Client: The target is a DUF6894 domain-containing protein from Tardiphaga sp., a family whose function is not established. Its sequence, possibly one domain of the full protein: MRPRLINRWQEMHGSSRHQSHFSFRVFIDGEQLHESEALAFDDLEEVWQEGAMTSAELIRSMYGKIESDLDWRLDVSDASGAVIYQFTFQAKRL
The starting binder is a nanobody, numbered here sequentially along the chain: QVQLVESGGGSVQAGGSLRLSCVASGDISSDAVMGWFRQAPGKEREGVAALSRGDGSTYYADSVKGRFTVSLDNAKNTVYLQMNSLKPEDTALYYCAAVNDPRPRGLHPLLYKYWGQGTQVTVSA

Co-folded model of the target and the binder:
Amino acid sequence: MRPRLINRWQEMHGSSRHQSHFSFRVFIDGEQLHESEALAFDDLEEVWQEGAMTSAELIRSMYGKIESDLDWRLDVSDASGAVIYQFTFQAKRL
Amino acid sequence: QVQLVESGGGSVQAGGSLRLSCVASGDISSDAVMGWFRQAPGKEREGVAALSRGDGSTYYADSVKGRFTVSLDNAKNTVYLQMNSLKPEDTALYYCAAVNDPRPRGLHPLLYKYWGQGTQVTVSA
Repeated sequence: MRPRLINRWQEMHGSSRHQSHFSFRVFIDGEQLHESEALAFDDLEEVWQEGAMTSAELIRSMYGKIESDLDWRLDVSDASGAVIYQFTFQAKRL
Repeated sequence: QVQLVESGGGSVQAGGSLRLSCVASGDISSDAVMGWFRQAPGKEREGVAALSRGDGSTYYADSVKGRFTVSLDNAKNTVYLQMNSLKPEDTALYYCAAVNDPRPRGLHPLLYKYWGQGTQVTVSA
């Protein structure tokens, strides 16, 4: 079982050399929820993998509550504020 | 807009109890999810307990199960955290958080939109 995502990331990555910082933001139906603090990572592959895993965990937490259309998005931004990765999930009843 | 104001923090000895309150105001939904998070010095913010107003579901961190209880007074838009059998490791700044969307489940901080300023809880040995 994975620990709390934001807390785990900060603990796992806080002491790496040559770190760059990234923040994570979640949107549901276009509305931004919470934005993480800037988190330190060793390289972009770690950021990508963490974004993918975070997206999967958060979408799973909604299991059984997707009663209508859902537009879910996680944005990953670098220190300049530029979005470098996006992870999306859409559910639609036809 | 939703505003959250915590109260009830303070200092207690180990084994003691405290009750935290969080009053929500503004456009808080009748099916909002409301919860408690904490951050100790030098540690990351972690989820403690949460309650879905819509179906009454509750969620607890393993570290507090059996000791803490989250509850709701719908008439006052107030969520409570009853903390019993307090330990020094419960020392932290405790935040109230909320989201108007009932679909998120659990204690992940990225799922909560509105945050209070926190109330300090200190547990001495």
Where does the nanobody sit on the target?

Consultant: It sits on a mixed surface. Greasy target residues such as V26, I28 and L58 lie close to charged ones: D29, E31 and K65. The nanobody reaches them mostly through CDR3, its longest loop. There, L110 packs on target V26, H34, S36 and L58, while R103 and K113 form salt bridges with target D29 and E31. In CDR2, D55 pairs with target K65. Every structure and every binding effect discussed here is calculated, not measured in a laboratory.

Client: Round one makes a single mutation in CDR3, Y112S. What does it do?

Consultant: Predicted affinity falls sharply, so the starting design remains the incumbent. Y112 only lightly touches target L33 and H34, yet with S112 the model no longer settles on a reliable pose. A likely reason is the loss of a large aromatic side chain, which tiny serine cannot replace.

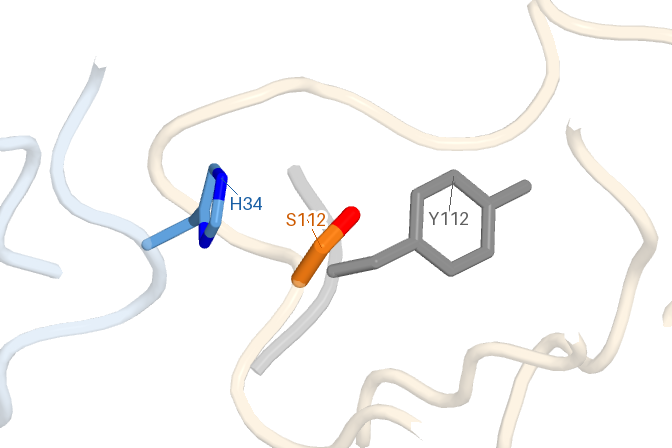
Y112S, with the old side chain in gray, the new one in orange and target H34 in blue; the variant is laid onto the earlier design's pose. The close-ups each come from a single predicted structure, whose polar contacts are dashed; the text counts only contacts that most of the models share.

Client: The next round moves to CDR2 with D55S. How does that compare?

Consultant: It is predicted to weaken binding, and the incumbent stays. D55 forms a salt bridge with target K65; S55 has no charge to do so and makes no steady contact. L110 gains packing on target F24, but that doesn't rescue the design. Whether the missing salt bridge causes the drop is unsettled until other residues are tried at 55.

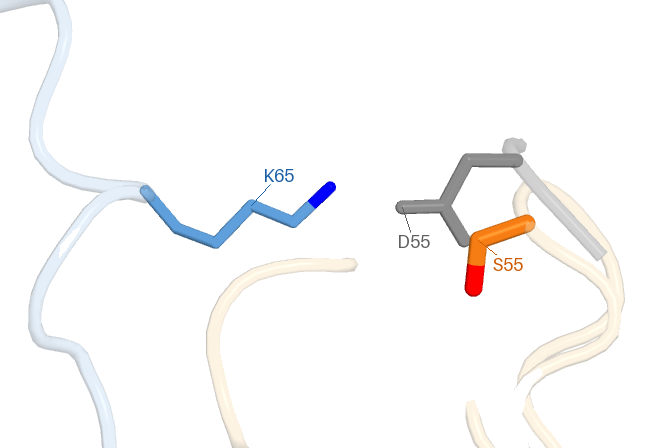
D55S beside target K65.

Client: The same position is then changed to a large aromatic, together with a CDR3 mutation: D55W+L107P. What is the effect?

Consultant: Predicted affinity is higher, and both mutations carry forward in the new incumbent. W55 gives up the salt bridge with target K65 and packs on target E67 instead. Position 107 has no steady contact before or after. The pose shifts: R105 now packs on target M62, L110 on F24, and the backbones of Y112 and target H34 hydrogen-bond, while L110 leaves H34. These new CDR3 contacts may explain the gain, but the pair can't be split into separate credits.

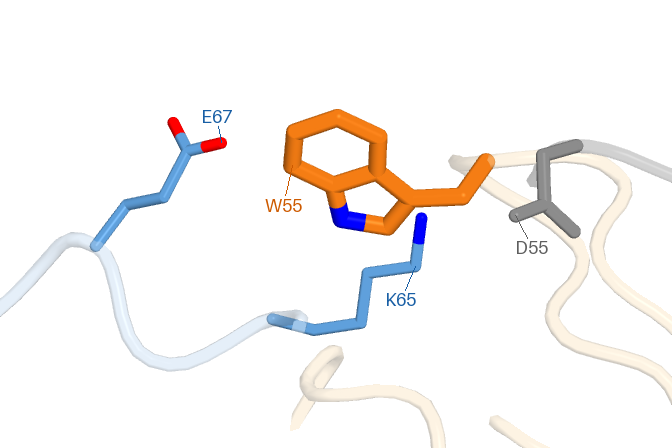
D55W beside target K65 and E67.

Client: P107L+H108F puts leucine back at 107 and an aromatic next to it. Does this pair help?

Consultant: No, it is predicted to be severely damaging, and the incumbent keeps P107 and H108. H108 packs on target L58; F108 covers more, adding target M1 and S61, and L107 grazes M1. But the pose shifts, costing R103 its hydrogen bond to the backbone of target D69 and L110 its packing on F24. The added greasy contact probably doesn't repay those losses, though the round can't say which mutation is responsible.

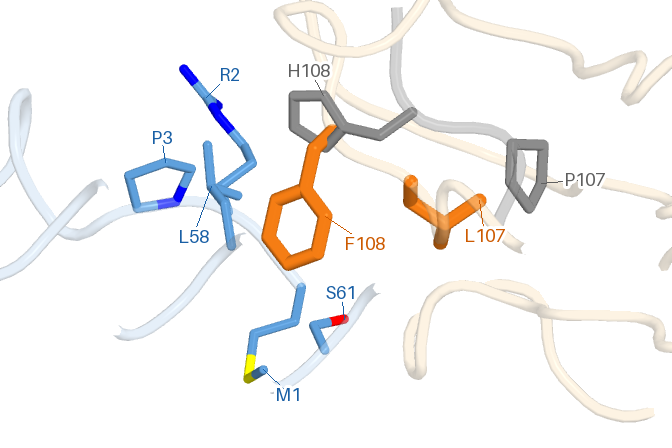
P107L+H108F near target M1, R2, P3, L58 and S61.

Client: Three CDR3 mutations come together next: V99A+L110V+K113H. What happens?

Consultant: Predicted affinity drops by a large margin, and the incumbent is unchanged. V99 lightly touches target L33. L110 packs on target F24, V26, S36 and L58, and K113 packs on E31 and L33 while holding a salt bridge with E31. The variant has no dependable pose, so none of these contacts can be traced. Valine is shorter than leucine and histidine carries less positive charge than lysine, so either could contribute.

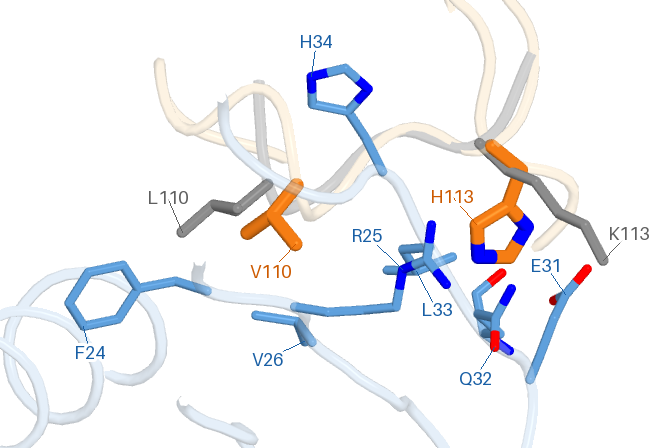
L110V+K113H near target F24, R25, V26, E31, Q32, L33 and H34, laid onto the earlier design's pose.

Client: G106D+L110Y adds an acid and swaps the leucine at 110 for tyrosine. Better or worse?

Consultant: Worse: predicted affinity is lower, though not drastically, and the incumbent holds. G106 merely brushes target S61, whereas D106 packs on S61 and Y63, hydrogen-bonds to Y63 and adds a backbone-to-backbone hydrogen bond with S61. Y110 keeps V26, S36 and L58 and gains T54, but loses F24. Tyrosine's bulkier, more polar side chain may suit this greasy patch less well than leucine, although the pair leaves the cause open.

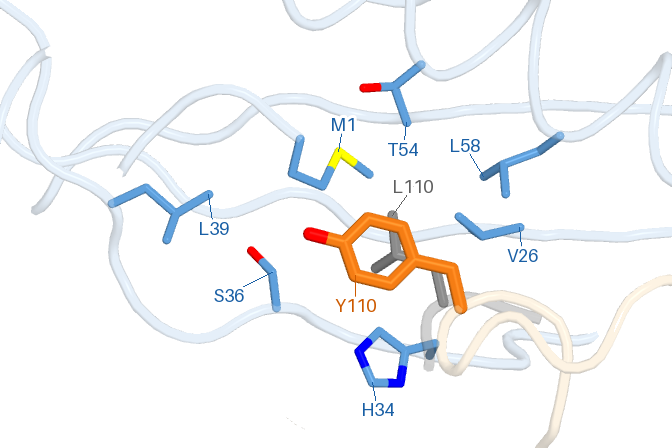
L110Y near target M1, V26, H34, S36, L39, T54 and L58.

Client: What about V99F+Y112R, which enlarges one residue and puts a positive charge at another?

Consultant: This pair is predicted to weaken binding greatly, so V99 and Y112 stay in the incumbent. V99 has only light contact with target L33, and Y112 shares a backbone-to-backbone hydrogen bond with target H34. Neither replacement yields a trustworthy pose. Arginine lacks tyrosine's aromatic ring, which fits the result of Y112S, but V99F may also do harm.

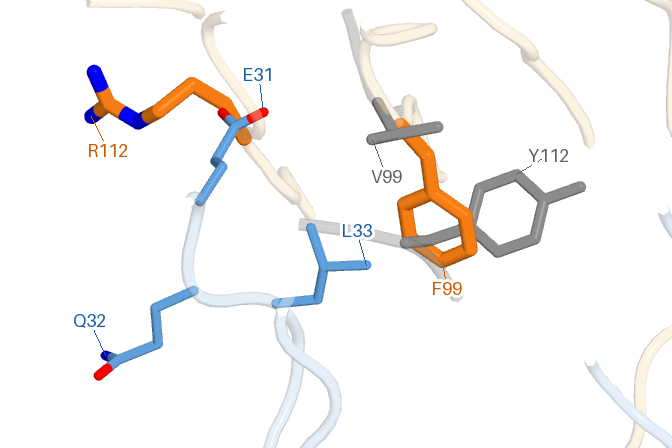
V99F+Y112R near target E31, Q32 and L33, laid onto the earlier design's pose.

Client: Back in CDR2, W55N is tested alone. Does the tryptophan matter?

Consultant: Apparently not in this setting: predicted affinity rises, and N55 joins the incumbent. W55 packs on target E67, while N55 has no steady target contact. The contacts don't explain the gain. They also show that a salt bridge from position 55 to target K65 isn't essential, so its loss alone is a doubtful explanation for D55S.

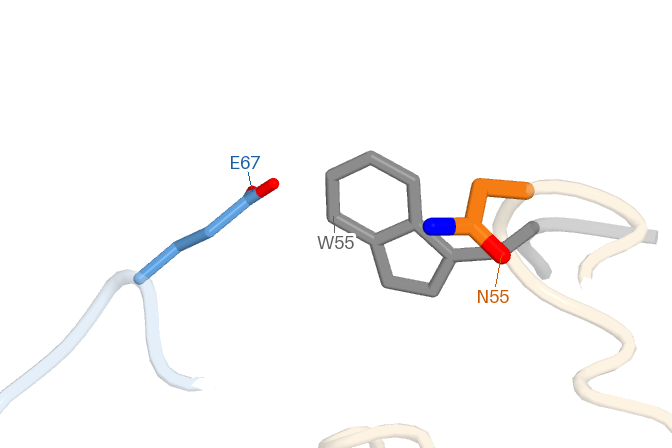
W55N beside target E67.

Client: P104M is another single mutation, this time in CDR3. How does it fare?

Consultant: Very poorly; it is predicted to be strongly damaging, and the incumbent retains P104. P104 packs on target K65, whereas M104 packs on I28, L33 and M62. In the shifted pose, Y112 and K113 gain backbone hydrogen bonds to target H34 and L33, and K113 also packs on L33. Against that, R103 and R105 lose packing on M62, and L111 loses W72. Long, greasy methionine may win its own contacts at its neighbours' expense.

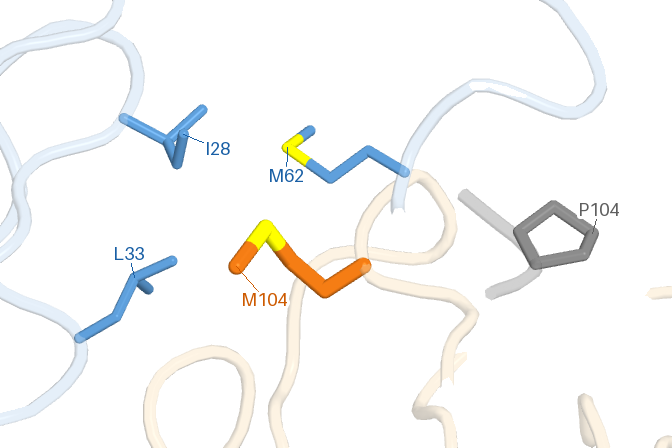
P104M near target I28, L33 and M62, with the old binder laid onto the new pose.

Client: D101N+P104L removes a negative charge and tries another greasy residue at 104. The outcome?

Consultant: Predicted affinity is far lower, so both original residues stay in the incumbent. D101 sits near target D29, a like charge, so neutral asparagine might be expected to ease repulsion. Any such relief isn't enough here. No reliable pose emerges, and the two effects can't be separated, though a bulky greasy side chain at 104 again accompanies a large loss.

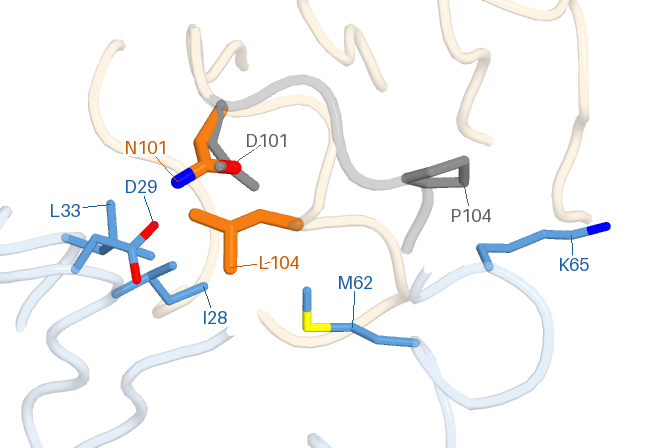
D101N+P104L near target I28, D29, L33, M62 and K65, laid onto the earlier design's pose.

Client: Next is a triple, P104G+G106Q+Y114F. Where does that leave the design?

Consultant: With a new incumbent: the triple is predicted to be advantageous, and all three mutations are kept. P104's packing on target K65 gives way to light contact between G104 and target S61 and M62. Q106 packs on L58 and S61, where G106 only brushed S61. F114 loses Y114's slight touch on E31. Glutamine's longer, uncharged side chain plausibly helps by covering more surface, but no single mutation can claim the gain.

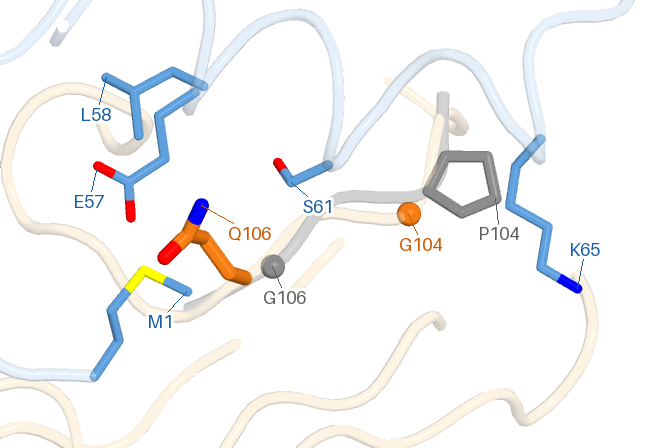
P104G+G106Q near target M1, E57, L58, S61 and K65.

Client: R105E reverses a charge in the middle of CDR3. What follows?

Consultant: A steep fall in predicted affinity, and R105 remains in the incumbent. R105 packs on target M62; E105 makes no steady contact. Other contacts appear: Q39 hydrogen-bonds to target E37, R103 packs on I28, and W115 hydrogen-bonds to H34. They don't compensate. Glutamate is shorter than arginine and oppositely charged, which may explain why it can't take over the role.

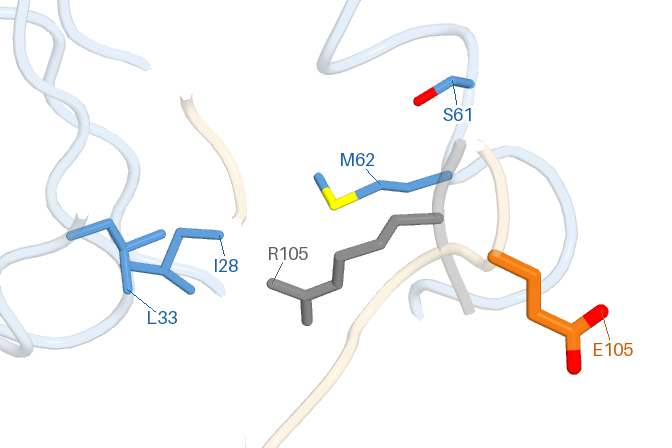
R105E near target I28, L33, S61 and M62.

Client: G104D+L111N+Y112N makes three neighbouring stretches of CDR3 more polar. Is that acceptable?

Consultant: It is predicted to be highly damaging, and the incumbent doesn't change. G104 lightly touches target S61 and M62, L111 packs on L58 and W72, and Y112 keeps its backbone hydrogen bond with H34. The variant gives no convincing pose. Polar asparagine is a poor stand-in for greasy L111 or aromatic Y112, though the share of each mutation is unknown.

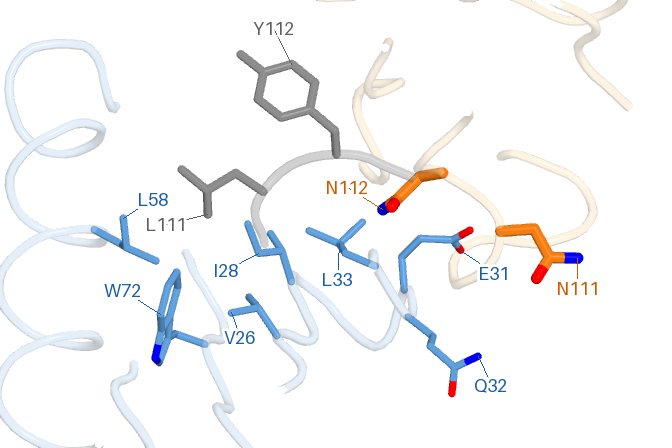
L111N+Y112N near target V26, I28, E31, Q32, L33, L58 and W72, laid onto the earlier design's pose.

Client: And G104E+H108R, which introduces one charge of each sign?

Consultant: Predicted affinity again falls heavily; G104 and H108 are retained. G104 has its light contact with target S61 and M62, and H108 packs on L58. Neither new residue has a reliable pose. Larger, charged side chains may be hard to accommodate here, but the round can't tell whether one or both are at fault.

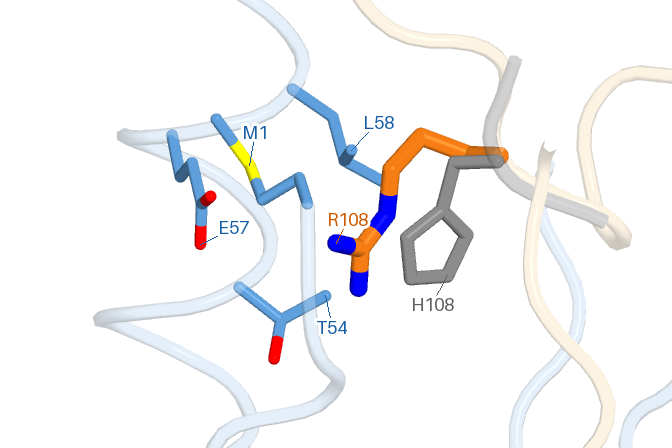
H108R near target M1, T54, E57 and L58, laid onto the earlier design's pose.

Client: L110P changes position 110 by itself. What does it show?

Consultant: That this leucine matters a great deal in the model: the mutation is predicted to weaken binding severely, and the incumbent keeps L110. L110 packs on target F24, V26, S36 and L58, while P110 has no dependable pose. Proline is smaller and more rigid, so it probably can't fill the same greasy patch.

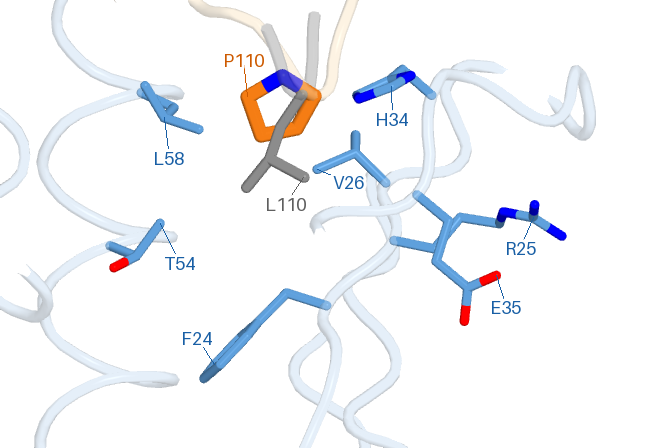
L110P near target F24, R25, V26, H34, E35, T54 and L58, laid onto the earlier design's pose.

Client: L110R+K113Q puts a charge at 110 and removes one at 113. Does the exchange work?

Consultant: It doesn't; predicted affinity is much lower, and the incumbent stands. L110 loses its place on target F24, V26, S36 and L58 to a charged arginine, and K113, which packs on and salt-bridges E31, becomes neutral glutamine. No reliable pose results. Both changes swap a suitable chemistry for a less suitable one, but their effects remain joined.

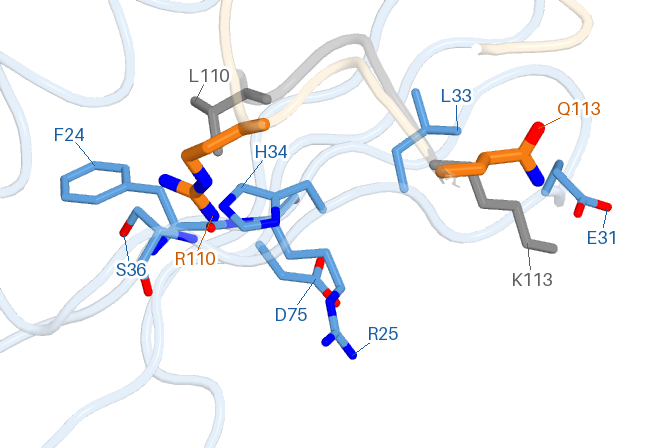
L110R+K113Q near target F24, R25, E31, L33, H34, S36 and D75, laid onto the earlier design's pose.

Client: Which design is the overall best, and how does it compare with the start?

Consultant: It is the incumbent from the P104G+G106Q+Y114F round, which also carries D55N and L107P. Its predicted affinity is far higher than the starting design's, with moderate confidence in the modelled interface. Its sequence: QVQLVESGGGSVQAGGSLRLSCVASGDISSDAVMGWFRQAPGKEREGVAALSRGNGSTYYADSVKGRFTVSLDNAKNTVYLQMNSLKPEDTALYYCAAVNDPRGRQPHPLLYKFWGQGTQVTVSA

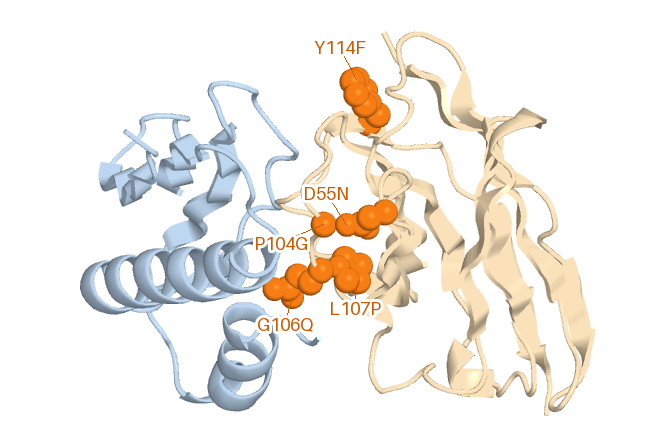
The whole final complex, with the target in pale blue, the binder in pale orange and the side chains that differ from the start as orange spheres.

Client: What, then, does this target want from a binder?

Consultant: The predictions favor a greasy centre flanked by positive charge. Leucine at 110 is the clearest need: it covers target F24, V26, S36 and L58, proline alone fails there, and valine, tyrosine and arginine all sit in losing combinations. L111 adds packing on L58 and W72, though asparagine is tested there only alongside other mutations.

Around that centre, R103 pairs with target D29 and K113 with E31. R103 is never varied, and K113 only in combinations, so their importance is inferred from contacts. R105 has firmer support, since glutamate alone is strongly unfavorable. Position 112 favors tyrosine: serine alone fails, as do combinations with arginine or asparagine.

At 104, avoid methionine; leucine, aspartate and glutamate also appear in losing combinations, while glycine belongs to the favorable triple. Glutamine at 106 shares that credit and that doubt. H108 is best kept, although its replacements are never isolated. Position 55 needs no direct contact: asparagine beats tryptophan there, for reasons the contacts don't reveal. More contacts, as P104M shows, don't guarantee a better prediction.